# Nanobody mutants against a SnoaL-like protein

The target is a SnoaL-like domain-containing protein from Actinomycetes.

Target sequence: MKPTNEDTVEISRALALWAHIMDDHELDRLGECLTEDAVWDGSVFGGDPVVGLDAIAAFMNAPGHAKAHHTTNIVVSEGPGDEARARSKGLSLLEGGTVASVVYADDLRRTDDGWRISRRVIHLTWPHRF

Starting nanobody, numbered sequentially: EVQLVESGGGVVQPGGSLRLSCAASGFTVSKFTMYWYRQAAGIERELIASIEPDGNIYYVDSVKGRFTISRDNSENTMYLQMNSLRAEDTGLYYCARLGPEGGFAGFDGAAFKLYWGQGTLVTVSS

The two are predicted to dock like this:
């Protein structure tokens, strides 16, 4: 579906809200930005995609995540059926002051309570170094 | 313990072929982004190929069409088939793995570090 301007604002809010929930350790609020059946696919860094809100919350609660997460460069676009898509940058502040950048490729589904991320695939900004 | 061991290097004439192997232990090759790098004498290591867990593959232009990256899950091994070899392909070839040692968990500074093998020497000379 083609997102309206209001849809785009709501989708952008969901993407930003995830970063706040993550950084503030408010993981019981993940359902405000993710669907119950959401898939979080960081497999480029090793391991399998994480499926379902409870499993994602447990994954996000584990040690070793970035100190701060920032969602930037959000572009919302048409998705198949009743879904929308978003592409954004994950700009993360790491231990020791190092900065990392990844790409988020998101599928979003409209629920009765608004738009939610149903699938997030993480891509490398640089798949390699030159 | 994570280990990567390269093999299959040797001396070959221009136009020849070699197949390099990267045997992995302590992790499953297909669940990590894997790389081949090479290093000629006096030069920094350069990335030449990569394969992601979903099977997405990248090659640098200088090897595209001549080299093929692949993996065999039953042997937990990544390969580099090198065809139409040239003198400028001479160097020490390394495999590498992206990401934290445990893999599943954290995304931190270690997520962007590479874990290296010892390398295998390829010499292309007439």
């Amino acid at each position: 579906m083609k997102p309206t301007n209001e849809d785009t604002v709501e989708i952008s809010r969901a993407l930003a809200l995830w970063a706040h929930i993550m950084d503030d350790h408010e993981l019981d609020r993940l359902g405000e930005c993710l669907t119950e059946d959401a898939v979080w696919d960081g497999s480029v860094f090793g391991g399998d995609p994480v499926v379902g809100l409870d499993a994602i919350a447990a994954f996000m609660n584990a040690p070793g995540h970035a100190k701060a997460h920032h969602t930037t460069n959000i572009v919302v676009s048409e998705g198949p059926g009743d879904e929308a898509r978003a592409r954004s940058k994950g700009l993360s502040l790491l231990e020791g002051g190092t900065v990392a950048s990844v790409v988020y490729a998101d599928d979003l589904r409209r629920t009765d309570d608004g738009w939610r991320i149903s699938r997030r695939v993480i891509h490398l900004t640089w798949p390699h170094r030159f | 313990e994570v280990q990567l061991v390269e093999s299959g290097g040797g001396v070959v004439q221009p136009g020849g072929s070699l197949r390099l192997s990267c045997a992995a232990s302590g992790f499953t090759v297909s669940k990590f982004t894997m790389y081949w790098y090479r290093q000629a004498a006096g030069i920094e290591r350069e990335l030449i190929a990569s394969i992601e867990p979903d099977g997405n593959i990248y090659y640098v232009d200088s090897v595209k069409g001549r080299f093929t990256i692949s993996r065999d899950n039953s042997e937990n091994t990544m390969y580099l088939q090198m065809n139409s070899l040239r003198a400028e392909d001479t160097g020490l070839y390394y495999c590498a793995r992206l990401g934290p040692e445990g893999g599943f968990a954290g995304f931190d500074g270690a997520a962007f570090k590479l874990y290296w093998g010892q390398g295998t020497l390829v010499t292309v000379s007439s």

All structures and binding effects here are computed predictions, not measurements.

## G103M

Should G103M be avoided? Yes, predicted binding drops. The binder's G103, in CDR3, only grazes target F45 and G46. Methionine may crowd the loop, but the mutant cannot be placed reliably on the target. The starting nanobody remains the working design.

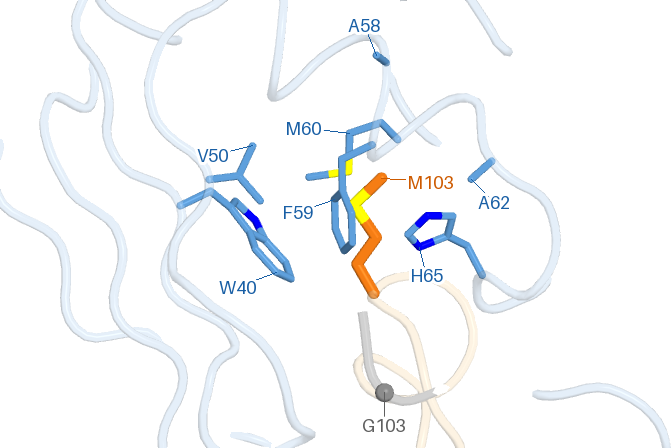
G103M overlaid on the earlier pose, with the old residue gray, the new one orange and target residues, including W40, F59 and H65, blue. Each close-up shows one of several predicted models, with close polar atoms joined by dashes; the description keeps to bonds found in a majority of the models.

## F32L

Is the interaction likely to be reinforced by F32L? No, it is predicted to be severely undermined. The binder's F32, in CDR1, rests against target G46, whereas the mutant has no dependable pose. A flat ring may suit that glycine backbone better than branched leucine.

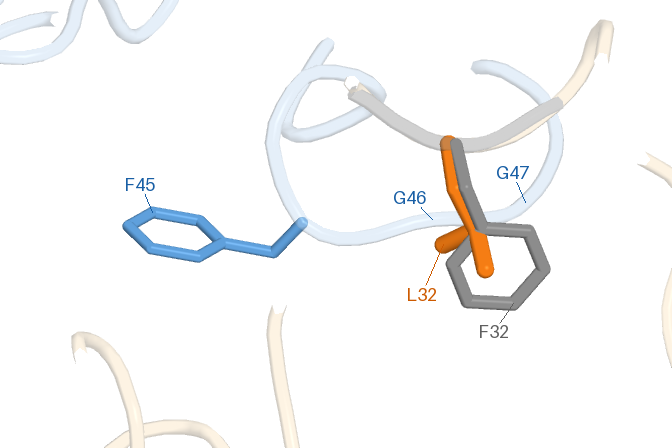
F32L overlaid on the earlier pose, beside target F45, G46 and G47.

## K31N/L98W

If we introduce K31N/L98W, should the binder improve? No, expect a decline. Binder K31 forms a salt bridge with target D48, and binder L98 lies against target F45 and L124. Asparagine lacks the charge and tryptophan may be too large, but the mutant's placement is uncertain and either could be responsible.

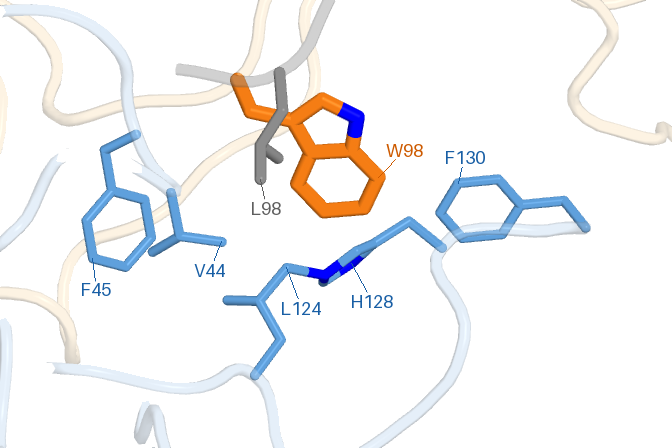
L98W among target V44, F45 and L124.

## G99L/G103Q

Is G99L/G103Q best avoided? Yes, modelled binding weakens. Both CDR3 glycines brush target F45, and the one at 103 also skims target G46. Side chains may crowd or stiffen the loop, though no trustworthy pose is available to show this.

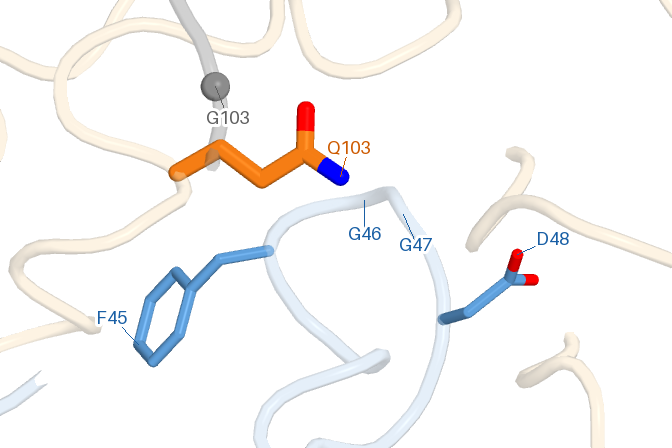
G103Q beside target F45, G46, G47 and D48.

## F112Y

Is F112Y likely to strengthen the interaction? Yes, stronger binding is predicted, and this becomes the working design. The CDR3 ring still meets target F45, L94 and A100, and as tyrosine also reaches target F130. Binder F104 gains contact with target V50, while binder Y35 loses its packing and hydrogen bond with target P127. The broader CDR3 packing may outweigh that loss.

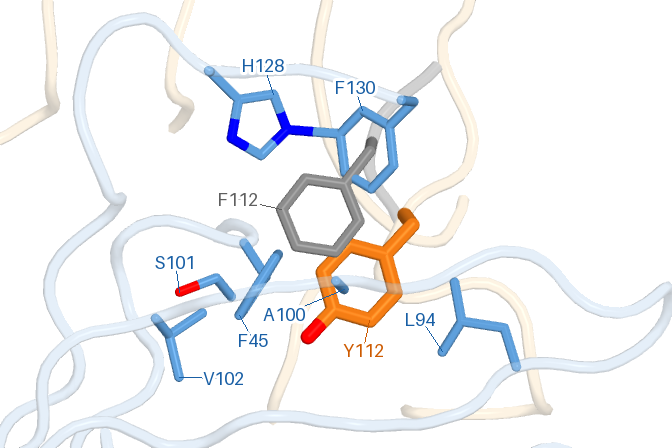
F112Y with target F45, L94, A100 and F130.

## T33F/F104N

Should we expect an improvement from T33F/F104N? No, expect a steep decline. Binder T33 hydrogen-bonds to the backbone of target V44, which a phenylalanine side chain cannot do. Binder F104 occupies a largely hydrophobic patch of target W40, G42, F45, V50 and F59. The mutant has no convincing pose, and the cost cannot be assigned to either mutation.

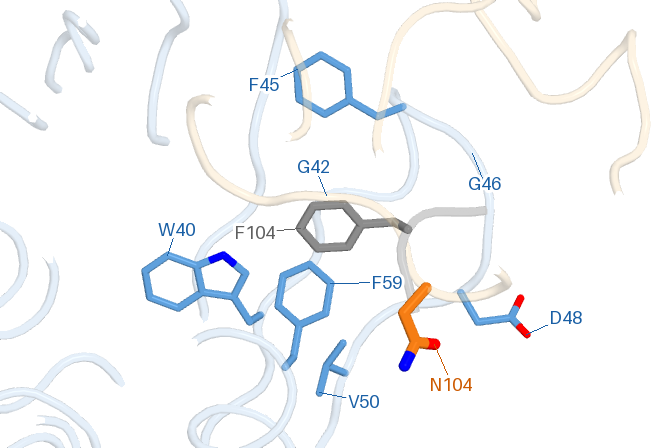
F104N with target W40, F45, V50 and F59.

## F104N/D108M

Should we steer clear of F104N/D108M? Yes, computed binding falls. The smaller N104 only skims target F45, G46 and F59, and binder F107 loses contact with target H65. Where D108 grazes target P63, M108 lies against target G64 and H65 and forms a backbone hydrogen bond with that glycine. These gains apparently do not compensate.

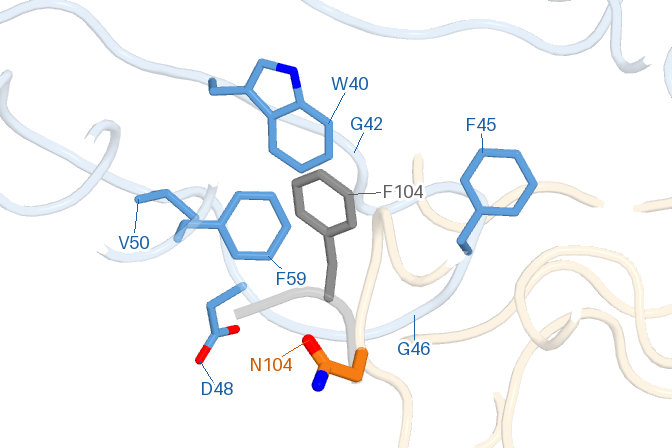
F104N near target F45, G46 and F59.

## F107H/Y112E

Is F107H/Y112E likely to reinforce the interface? No, it is predicted to weaken it. Binder F107 contacts target F59, G64 and H65, while histidine just brushes G64. Glutamate at binder position 112 gives up the ring's packing with target F45, L94, A100 and F130. Lost aromatic contact plausibly outweighs new hydrogen bonds from binder D108 to target A66 and H69.

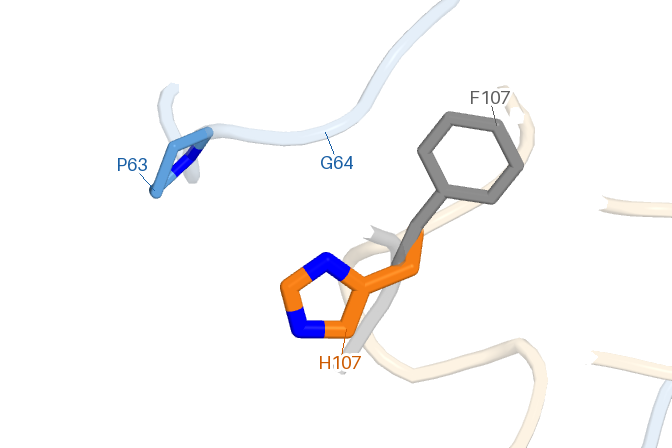
F107H near target P63 and G64, with the earlier binder overlaid on the new pose.

## F32Y/F104N

If we make F32Y/F104N, should the binder get better? No, a decline is expected. Binder Y32 covers target G46 as phenylalanine does. Binder N104 keeps the backbone hydrogen bond to that glycine but loses the ring's packing. Meanwhile, binder Y58 trades contact with target P127 for a hydrogen bond to target W126, and binder L47 leaves target H128. Neither mutation's effect is isolated.

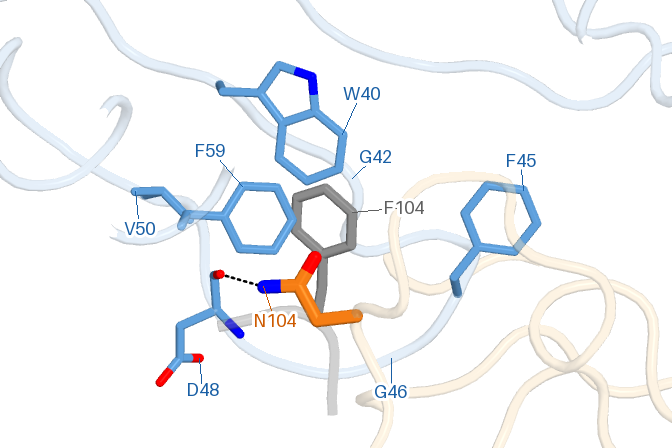
F104N beside target W40, F45, G46 and F59.

## N56Y/Y58G

Should N56Y/Y58G be avoided? No, it boosts predicted binding, and both mutations join F112Y in the working design. In CDR2, N56 has no lasting target contact, whereas tyrosine lies against target R129, a favorable pairing of ring and cation. Binder Y58 gives up its contact with target P127, and the glycine replacing it only grazes target F130.

Binder E52 now forms a salt bridge with target R129, and binder Y35 hydrogen-bonds to the backbone of target H128. Binder L47 moves from target H128 to F130, which binder Y112 releases. Together the mutations may make a better seat for the target's C-terminal tail.

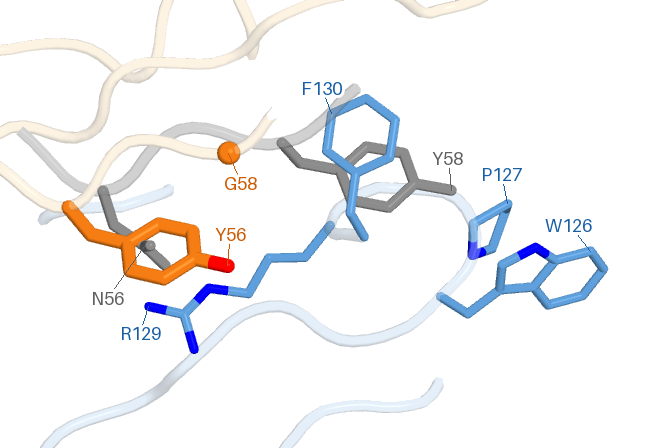
N56Y/Y58G with target W126, P127, R129 and F130.

## Y56L/A105P

Is Y56L/A105P likely to tighten the interaction? No, it is predicted to loosen it. Leucine at binder position 56 loses the contact with target R129. In CDR3, proline presses against target V50 and F59, where alanine only brushes target G46 and F59. The missing ring, a stiffer loop or both may account for the decline.

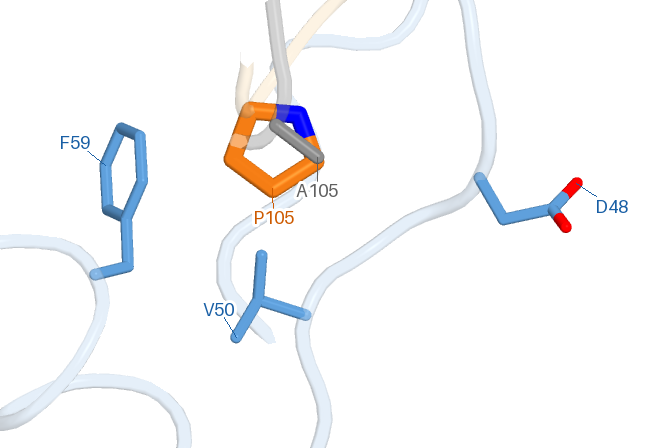
A105P near target D48, V50 and F59.

## S50L/P53T

With S50L/P53T, should we expect a better binder? No, expect a weaker one. In CDR2, leucine packs against target R129 and F130, where serine hardly reaches F130. However, threonine loosens proline's contact with target V44, and binder K31 loses its salt bridge to target D48. Those losses may matter more than extra contact with the tail.

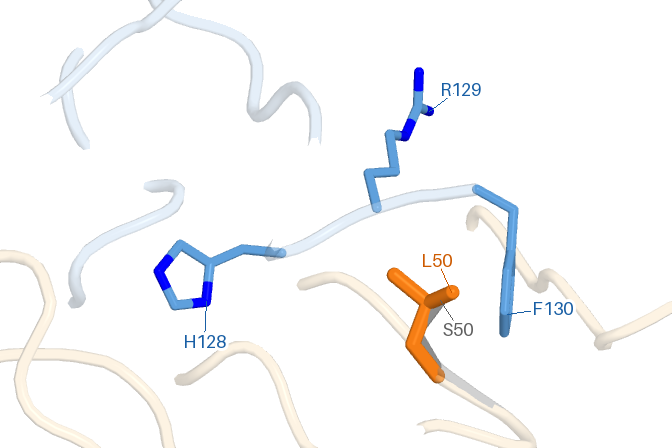
S50L beside target H128, R129 and F130.

## F104N

Should F104N on its own be avoided? Not necessarily; predicted binding is about the same, and the working design keeps F104. Asparagine gives up packing with target G42 and F45 but still meets target F59. It retains the backbone hydrogen bond to target G46 and adds one to target F45, which may compensate.

This suggests that the partner mutations contribute to the declines of the earlier F104N mutants, although those are built on a different working design.

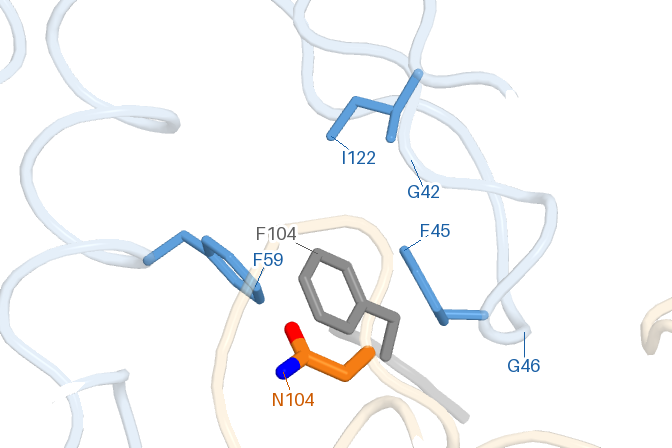
F104N with target G42, F45, G46 and F59.

## F107N/Y112F

Is the interaction likely to be reinforced by F107N/Y112F? Yes, modelled binding improves, and both mutations enter the working design. Binder F107 by now has no persistent target contact, while asparagine settles against target G64. Nearby, binder G106 and D108 gain hydrogen bonds to target H65 and the A66 backbone, respectively.

The restored binder F112 keeps tyrosine's packing with target F45, A100 and H128 but loses its hydrogen bond to the target's S101 backbone. A small polar residue at 107 may help CDR3 fit, though the gain belongs to the pair.

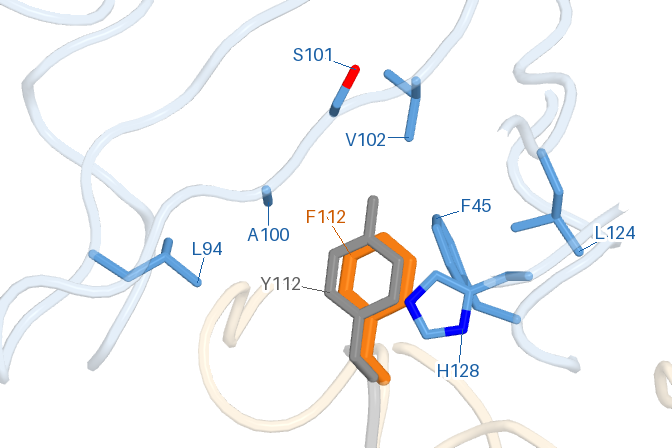
Y112F among target F45, A100, S101 and H128.

## T33Y

If we introduce T33Y, should the binder improve? No, expect a large decline. In CDR1, tyrosine touches target V44 and L124 but loses threonine's hydrogen bond to the V44 backbone. Binder K31, F32 and P53 also lose their contacts with target D48, G46 and V44, respectively. The bulky ring probably disrupts the fit along this loop, despite new contacts elsewhere with target F130 and H65.

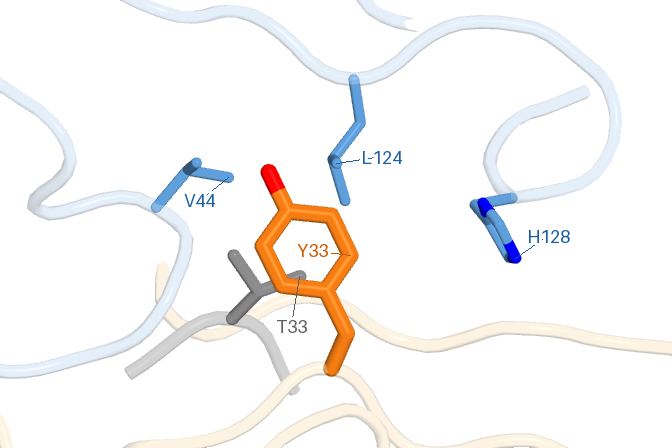
T33Y with target V44, L124 and H128.

## G99I

Is G99I one to avoid? Yes, predicted binding drops sharply. Binder G99 skims target F45, while isoleucine finds no stable contact and the binder shifts. Its K31 salt bridge to target D48 disappears, as do its F104 backbone hydrogen bonds to target F45 and G46. Glycine probably supplies room or a backbone shape that CDR3 needs.

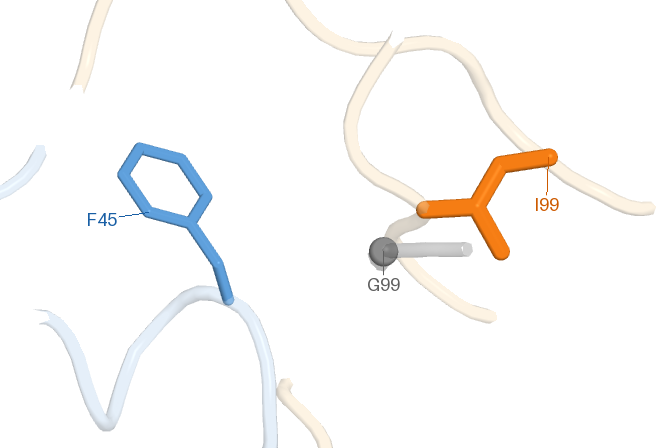
G99I beside target F45.

## Y56L/F112R

Is Y56L/F112R likely to strengthen binding? No, it is predicted to weaken it greatly. Leucine again loses contact with target R129. Arginine still touches target A100 and hydrogen-bonds to target H128, but gives up the ring's packing with target F45 and H128. A charge may suit this largely nonpolar site poorly, though both mutations could contribute.

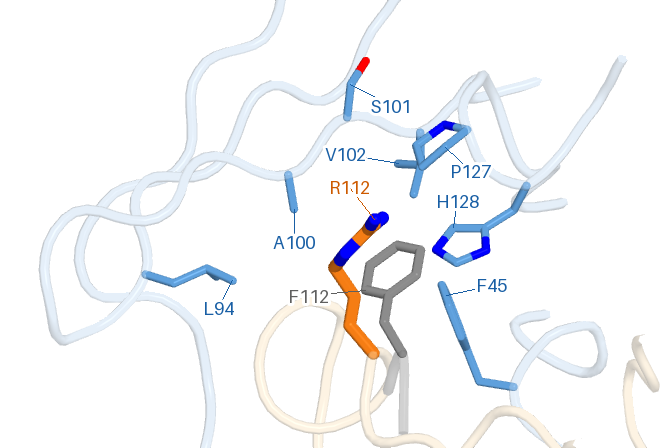
F112R among target F45, L94, A100 and H128.

## N107I/F112Y

Should we expect N107I/F112Y to improve the binder? No, expect a decline. Isoleucine loses asparagine's contact with target G64, although binder D108 now packs there. Hydrogen bonds vanish between binder F104 and target F45 and G46, and between binder G106 and target H65. Tyrosine keeps phenylalanine's contacts and is favorable alone in the starting nanobody, so isoleucine is the likelier cause, though this pair cannot establish that.

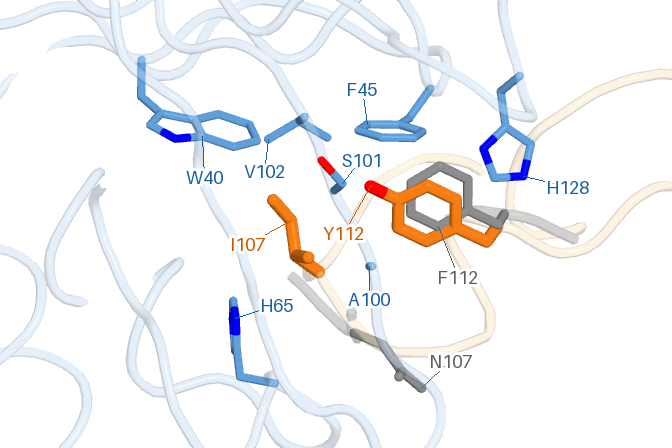
N107I/F112Y with target F45, H65, A100 and H128.

## The overall best design

The best design is the starting nanobody with N56Y/Y58G/F107N, with position 112 back to phenylalanine. Its interface is confidently modelled, and it is predicted to bind far better than the start.

Final sequence: EVQLVESGGGVVQPGGSLRLSCAASGFTVSKFTMYWYRQAAGIERELIASIEPDGYIGYVDSVKGRFTISRDNSENTMYLQMNSLRAEDTGLYYCARLGPEGGFAGNDGAAFKLYWGQGTLVTVSS

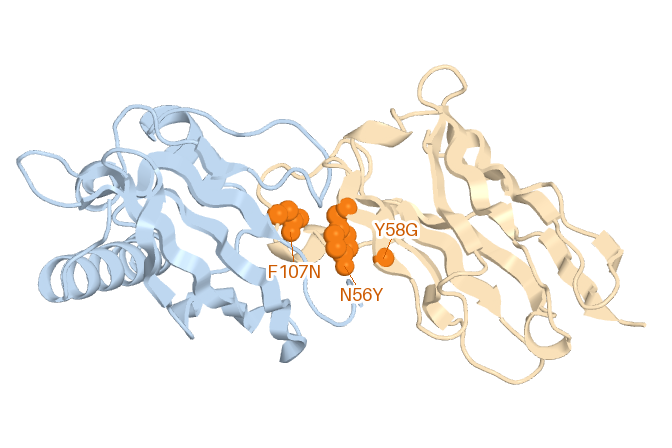
The whole final complex, with the target pale blue, the binder pale orange and the changes N56Y/Y58G/F107N as orange spheres.

## What does this target want from a binder?

The predictions favor a close fit around the target loop from V44 to D48. On the binder, that means a positive charge at 31, a flat ring at 32, a small hydrogen-bonding side chain at 33 and proline at 53. Nonpolar binder residues L98, A111 and F112 surround target F45, with either phenylalanine or tyrosine serving at 112, depending on context. Binder position 104 bonds to this loop through its backbone and tolerates asparagine in the one design where that is tested alone.

At the target's tail, the predictions favor binder Y56 paired with G58, with binder E52 countering the charge of target R129. Along target G64 to A66, they favor the binder's small, polar run of G106, N107 and D108.

They disfavor bulk at binder positions 33, 99 and 103, leucine at 32, and the tested pairs that remove the ring at 56 or put a charge at 112. Added contact elsewhere tends not to pay when it loosens the hold on the target's V44 to D48 loop.